The target is a nucleotidyltransferase domain-containing protein from Alphaproteobacteria, or possibly one domain of it: MRRDEAIARLRAAEPEIRARGVGGLYLFGSVARDAGEAHSDIDVFVDPDPTRRFGFGEFMAVYELLQERLGAKVDYTTREGLHRRLRPEIKNMAVRVL

The starting design is a 70-residue helical minibinder: SNSEEEEEERRLRARMEDLSERLDEKLEKEGPSRETQYRIFNKLLKAWRESIKKAIEVLQAILDADDDDQ

Co-folded model of the target and the binder:
């Protein structure tokens, strides 16, 4: 999936994503570099909104919503779930979408 | 294909939903760090990507371990 298409779909779903306690959403990996192929997984990490509840139910609901709206497999995590050795590189290349 | 497979999928999703609510109650009561909480969520997601049955197994083990501490 092209980066601009992924961004457009995510932004169209912004109210639903934020309603589930997401404060920020970022693309990284091949799609964020616009190097993804049609069947590439879409790499996403989220930051919870500190003013809202973000439990496991919300965490999983966002995962399902992202896959539904992108129509693709999503490699989904939180910022804290990013691999420790890769966190600085991912933060430098990540594209903030929400 | 048939109603048995659809019924099993509904049962597994209902089980996962129940366990998820119990996890959220446990985490609210215990108040772990955000990093610890999200590590648990990511572990469960990894299991879920293999299968919903695996996610149920892992989540049930997490809930049972806390009960066994006492």
């Amino acid at each position: 999936m092209r980066r601009d298409e992924a961004i457009a779909r995510l932004r169209a779903a912004e109210p639903e994503i934020r309603a589930r306690g997401v404060g920020g959403l970022y693309l990284f990996g091949s799609v964020a570099r616009d190097a993804g192929e049609a069947h590439s997984d879409i790499d996403v990490f989220v930051d919870p909104d500190p003013t809202r509840r973000f439990g496991f139910g919300e965490f999983m609901a966002v995962y399902e919503l992202l896959q539904e709206r992108l129509g693709a497999k999503v490699d989904y995590t939180t910022r804290e779930g990013l691999h420790r050795r890769l966190r600085p590189e991912i933060k430098n290349m990540a594209v903030r979408v929400l | 294909s048939n109603s048995e497979e659809e019924e099993e999928e509904r049962r597994l999703r209902a089980r996962m939903e129940d366990l998820s609510e119990r996890l959220d109650e446990k985490l609210e009561k215990e108040g772990p760090s955000r990093e610890t909480q999200y590590r648990i969520f990511n572990k469960l997601l990894k299991a879920w990507r293999e299968s919903i049955k695996k996610a149920i197994e892992v989540l049930q083990a997490i809930l049972d371990a806390d009960d066994d501490d006492q």

The site on the target includes a helix bearing Phe56, Phe59, Met60 and Tyr63, a neighbouring strand running from Val74 to Thr78, and charged residues such as Asp41, Arg53, Glu64 and Arg84. The binder meets it with its first and second helices. All structures and binding effects here are model predictions, not experimental findings.

We begin with L44A, in the binder's second helix, where Leu44 rests against the target's Phe56. With this edit, affinity will probably stay put. Alanine still reaches Phe56, and the binder's Leu59 now packs there too, which may make up for the lost bulk. We keep the starting design.

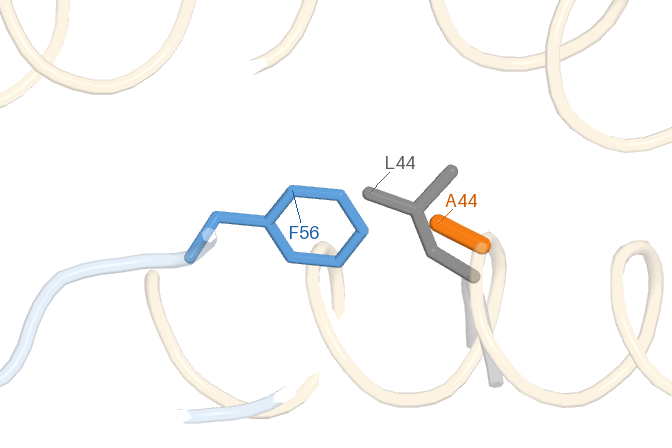
L44A beside the target's Phe56, with the old side chain in gray, the new one in orange and the target in blue. These views use one predicted model apiece and draw its polar contacts as dashes; the text follows the consensus of the predictions, so the two can differ.

The next design makes the edit L45G. The binder's Leu45, also in the second helix, sits among the target's Phe59, Met60, Tyr63 and Tyr76. Checked in silico, this looks like a downgrade. Glycine only grazes Phe59 and Met60, and the binder's Arg49 loses its salt bridge to the target's Asp41. Removing the side chain probably leaves a hydrophobic pocket unfilled.

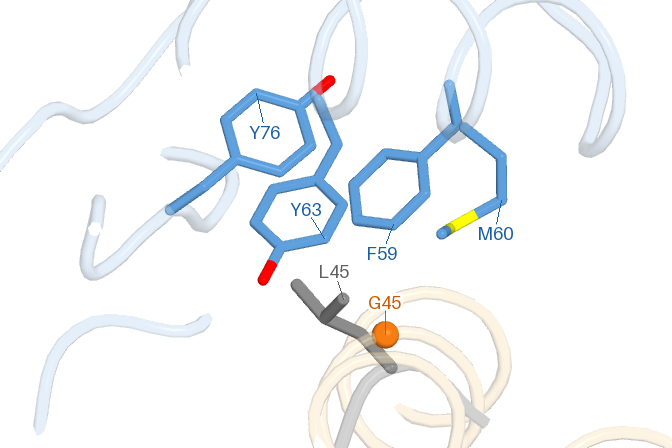
L45G with the target's Phe59, Met60, Tyr63 and Tyr76.

One turn back along the helix, F41L replaces a binder ring that lies against the target's Gly55, Phe56 and Phe59. Our model suggests that this severely hinders recognition of the target. No reliable binding arrangement emerges, so there are no new contacts to read. Leucine is hydrophobic too, which hints that the size or flatness of the ring matters.

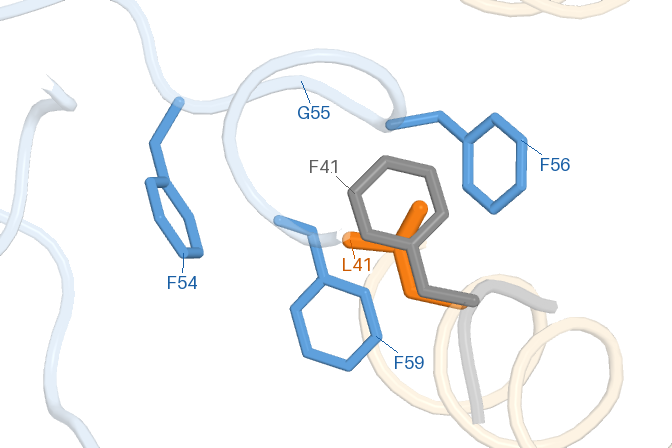
F41L with the target's Phe54, Gly55, Phe56 and Phe59.

F41S puts a small polar side chain in place of the same ring. According to the structural model, binding decreases sharply. Again the binder cannot be placed with confidence. Serine presumably offers too little surface to cover the target's phenylalanines.

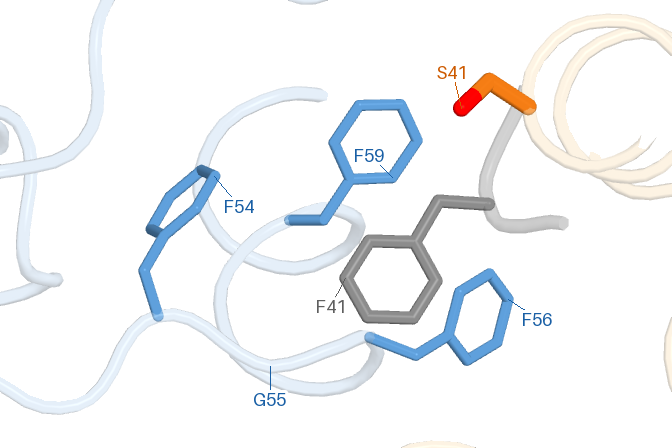
F41S with the target's Phe54, Gly55, Phe56 and Phe59.

F41Y adds a hydroxyl to that ring. In this event, predicted affinity stays about level. Tyrosine keeps the packing on the target's Gly55, Phe56 and Phe59 and adds a hydrogen bond to the Phe56 backbone, with no net benefit. Together, the variants suggest that this position needs an aromatic ring. Phe41 stays.

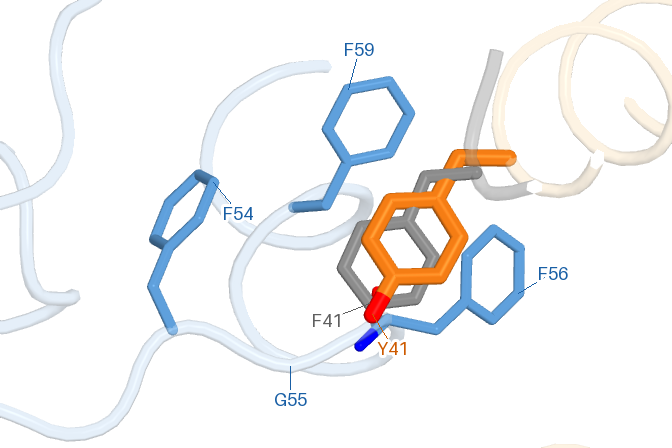
F41Y with the target's Phe54, Gly55, Phe56 and Phe59.

L59E lies in the binder's third helix, where Leu59 only brushes the target's Phe56. The in silico check points to weaker binding. Glutamate makes similarly marginal contact, but other contacts shift: the binder's Arg34 finds the target's Pro50, while its Arg13, Leu23 and Trp48 lose the target's Glu64, Phe56 and Tyr63, respectively. A charge here may disturb how the binder's helices sit together.

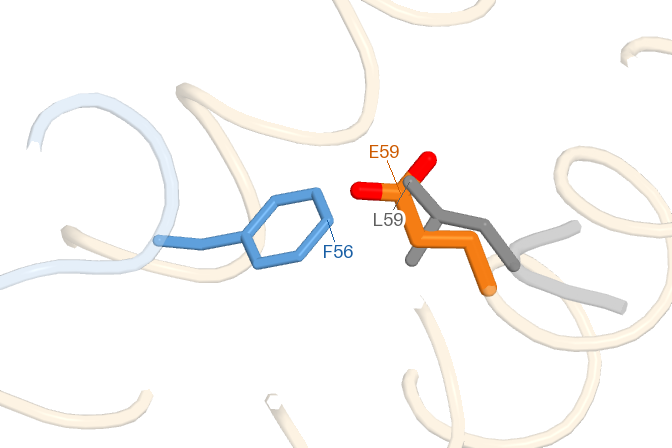
L59E near the target's Phe56.

In the first helix, E28Y replaces a binder glutamate that forms a salt bridge with the target's Arg53. Our model suggests that recognition is essentially unaffected. Tyrosine finds no lasting partner, so the bridge appears dispensable, perhaps because the binder's Asp24 also pairs with Arg53. The starting design remains the best design so far.

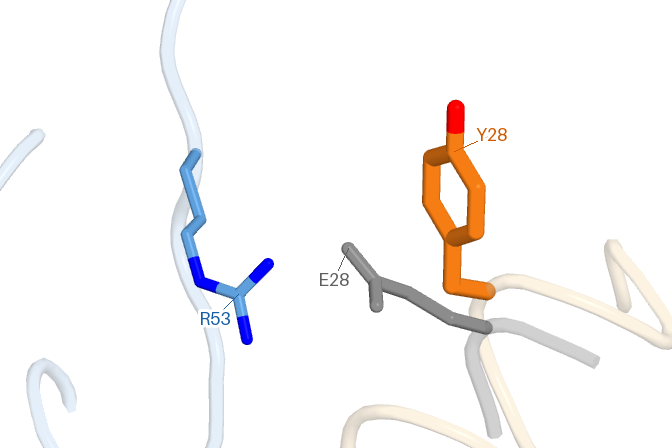
E28Y near the target's Arg53.

R39G removes a side chain from the binder's second helix that makes no steady contact with the target. According to the structural model, this increases binding. Glycine makes no contact either, and the binder's Trp48 loses its packing on the target's Tyr63, so the contacts do not explain the gain. The design with Gly39 becomes the best design so far.

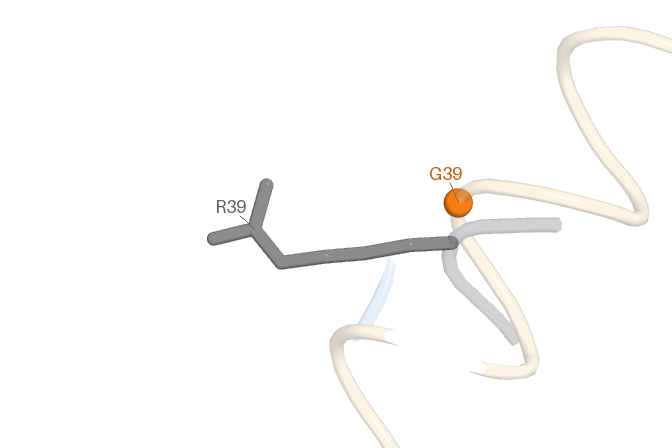
R39G, with no target residue close enough to be drawn.

L45Y places a larger side chain where the binder's leucine meets the target's Phe59, Met60, Tyr63 and Tyr76. With this edit, affinity will probably decrease. Tyrosine retains those neighbours and even forms hydrogen bonds to the backbone of the target's Val74 and Tyr76. The ring may crowd the pocket, or burying its hydroxyl may cost more than the bonds repay.

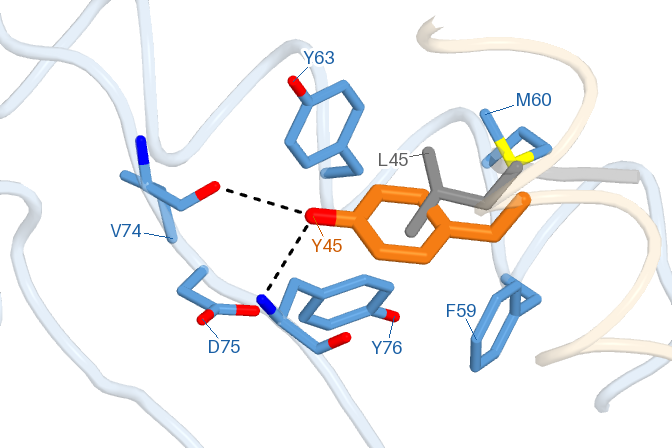
L45Y with the target's Phe59, Met60, Tyr63, Val74 and Tyr76.

D24R reverses a charge in the first helix. The binder's Asp24 pairs with the target's Arg53, packs on Gly55 and accepts a hydrogen bond from the Phe56 backbone, although it also lies near the like-charged Glu58. In silico, the edit looks like a downgrade. Arginine loses the favorable contacts and brings a positive charge close to Arg53. A short acid seems better suited to the exposed backbone at the start of the target's helix.

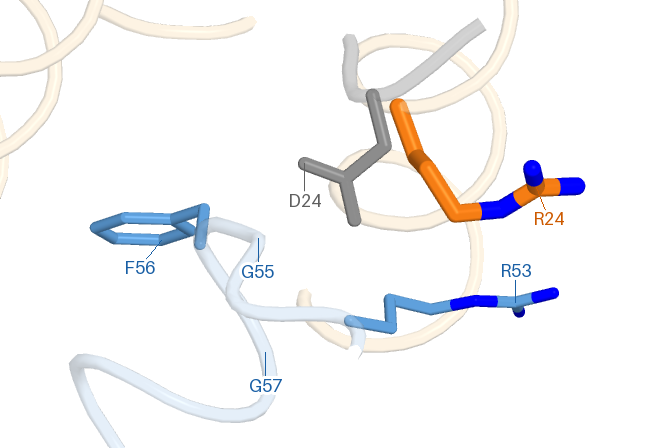
D24R with the target's Arg53, Gly55, Phe56 and Gly57.

Y38L changes a second-helix residue of the binder that covers the target's Pro48, Phe54, Thr78 and Glu80. Our model suggests little effect on recognition. Leucine gives up Glu80 but keeps the rest, and the binder's Asn42 gains a hydrogen bond to Thr78. Hydrophobic bulk seems sufficient on this patch. The edit is not carried forward.

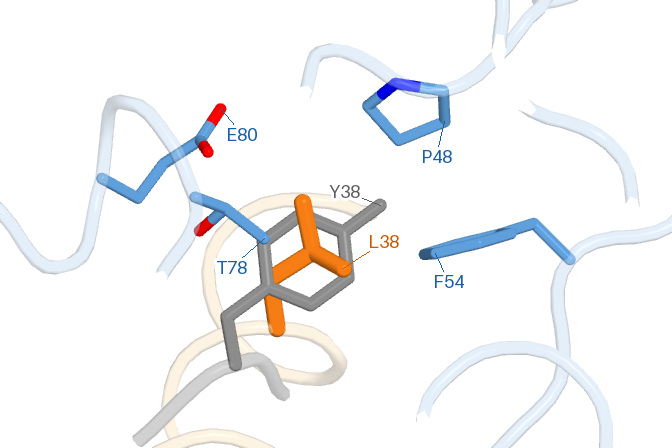
Y38L with the target's Pro48, Phe54, Thr78 and Glu80.

E35N neutralizes a second-helix glutamate of the binder, which in the best design so far forms a salt bridge with the target's Arg84. According to the structural model, binding decreases. Asparagine rests against the target's Glu80 instead. Losing a negative charge near the target's Arg84 and Arg87 is a plausible cause.

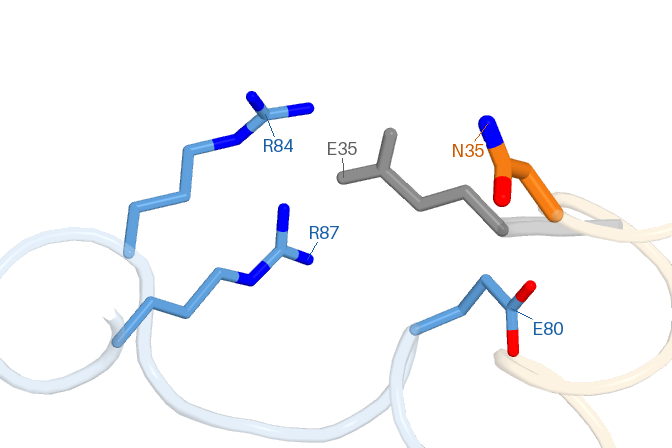
E35N with the target's Glu80, Arg84 and Arg87.

M16I alters the first helix, where the binder's Met16 touches the target's Phe56. In the event of this edit, affinity will probably change little. Isoleucine makes no steady contact with the target, so direct packing from this position does not appear essential. Met16 stays.

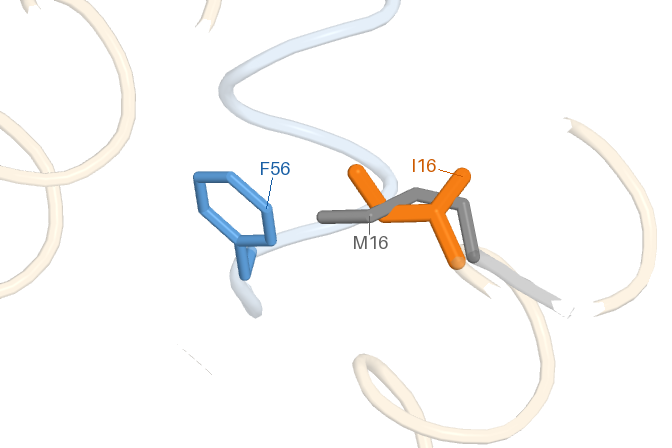
M16I near the target's Phe56.

N42D swaps an amide for an acid in the second helix, where the binder's Asn42 forms a hydrogen bond with the target's Thr77. Checked in silico, this looks like an upgrade. Aspartate keeps the same bond, so the contacts alone do not account for the gain, though a charged acceptor may hold the threonine hydroxyl more firmly. Asp42 joins Gly39 in the best design so far.

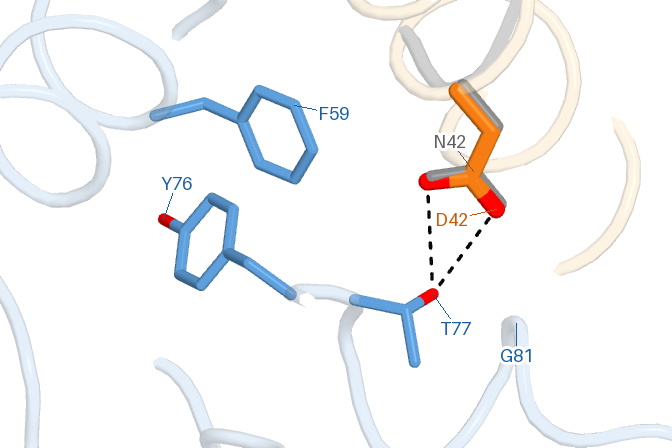
N42D with the target's Phe59, Tyr76, Thr77 and Gly81.

Farther along that helix, W48F shrinks a binder ring that at this stage packs only on the target's Met60. Our model suggests that the edit enhances recognition. Phenylalanine reaches both Met60 and Tyr63, so the smaller ring probably fits better against the target's helix. The best design so far now carries Gly39, Asp42 and Phe48.

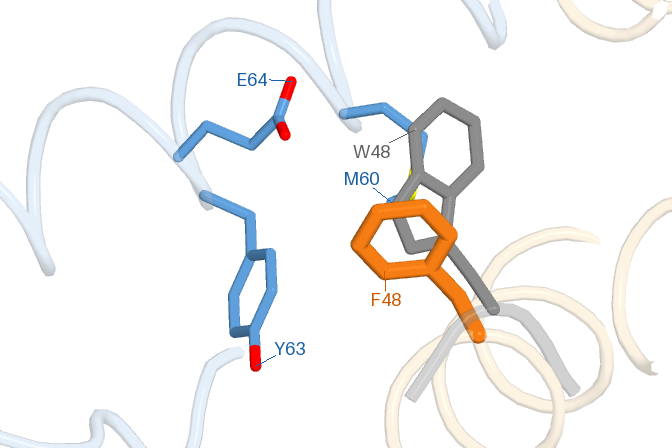
W48F with the target's Met60, Tyr63 and Glu64.

L45I exchanges the binder's leucine for its isomer, amid the target's Phe59, Met60, Tyr63 and Tyr76. According to the structural model, binding falls steeply. Isoleucine touches the same residues, but the binder's Arg49 loses its packing on Tyr63 and its hydrogen bond to the target's Val74 backbone, and new contacts elsewhere do not compensate. Branching next to the backbone may fit poorly here. With the glycine and tyrosine results, this suggests a pocket selective for leucine's shape.

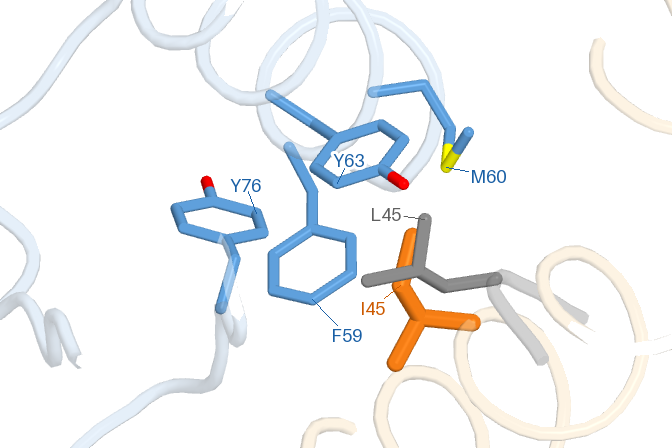
L45I with the target's Phe59, Met60, Tyr63 and Tyr76.

R49K keeps a positive charge in the second helix. The binder's Arg49 pairs with the target's Asp41, lies against Tyr63 and donates a hydrogen bond to the Val74 backbone. With lysine, affinity will probably stay put. Only the Tyr63 packing survives, so the polar contacts seem to add little, perhaps because water competes for them. Arg49 is retained.

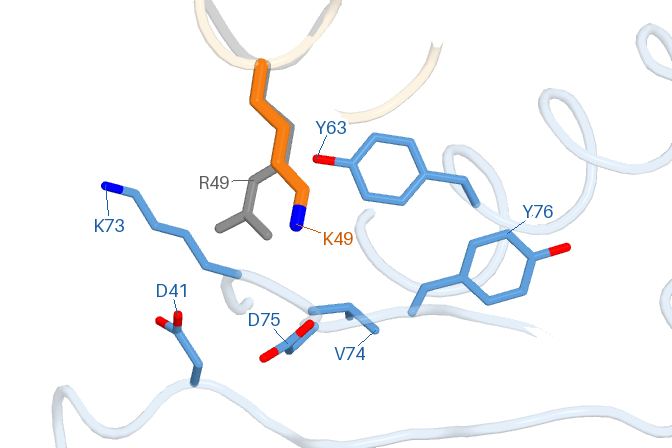
R49K with the target's Asp41, Tyr63, Val74 and Asp75.

M16V shortens the binder's methionine that touches the target's Phe56. The in silico check indicates weaker binding. Valine makes no steady contact, and the binder's Arg13 and Phe48 lose the target's Glu64 and Tyr63, respectively. Isoleucine also lost Phe56 in an earlier design without a penalty, so that loss is an unlikely explanation by itself. The smaller valine may support the binder's helices less well.

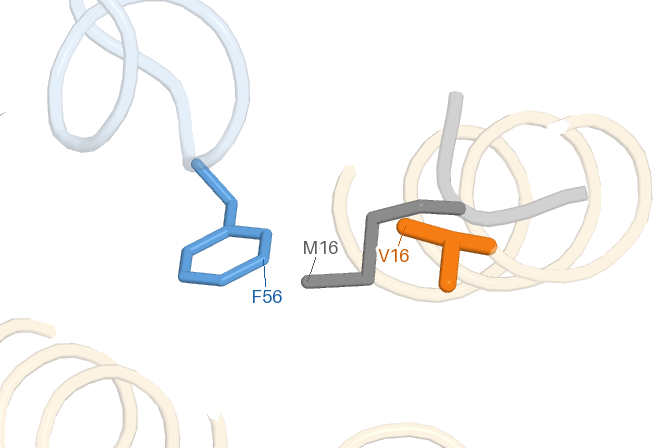
M16V near the target's Phe56.

K54A trims a lysine in the binder's third helix that has no steady contact with the target. Our model suggests that recognition is largely unchanged. Alanine has no partner either, as fits a position outside the interface, and the edit is not kept.

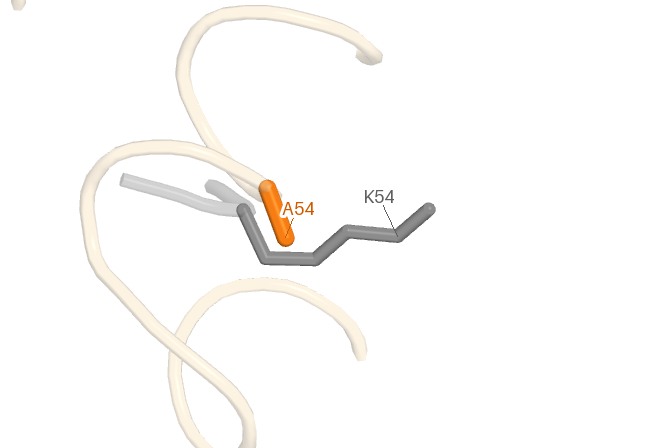
K54A, with no target residue close enough to be drawn.

The best design overall combines R39G, N42D and W48F: SNSEEEEEERRLRARMEDLSERLDEKLEKEGPSRETQYGIFDKLLKAFRESIKKAIEVLQAILDADDDDQ

It is predicted to bind far better than the starting design, and its interface is modelled with confidence. In this complex the binder's Asp42 also forms a salt bridge with the target's Arg84, another possible reason that an acid suits the position.

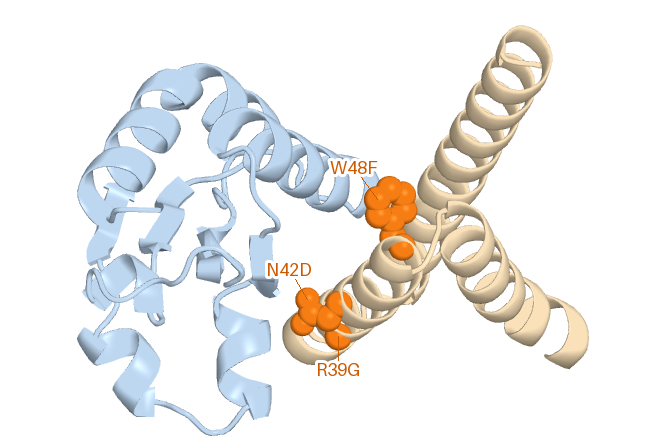
The final complex, with the target in pale blue, the binder in pale orange and the side chains that differ from the start as orange spheres.

For this target, the predictions favor a hydrophobic core supplied by the binder's second helix. Position 41 needs an aromatic ring, phenylalanine or tyrosine, against the target's Gly55, Phe56 and Phe59. Position 45 favors leucine among the target's Phe59, Met60, Tyr63 and Tyr76, and position 48 prefers phenylalanine to tryptophan beside Met60 and Tyr63. Around this core, the predictions favor acids: the binder's Asp24 by the target's Arg53 and Phe56 backbone, and its Glu35 and Asp42 near the target's Arg84. They also prefer glycine to arginine at binder position 39, for reasons that remain unclear.

Binder positions 28, 38, 44, 49 and 54 tolerate the edits tried. The changes to avoid, according to the predictions, are above all leucine or serine at 41 and isoleucine at 45, followed by glycine or tyrosine at 45, arginine at 24, asparagine at 35, valine at 16 and glutamate at 59. In the core, the fit of a side chain appears to matter more than an extra hydrogen bond.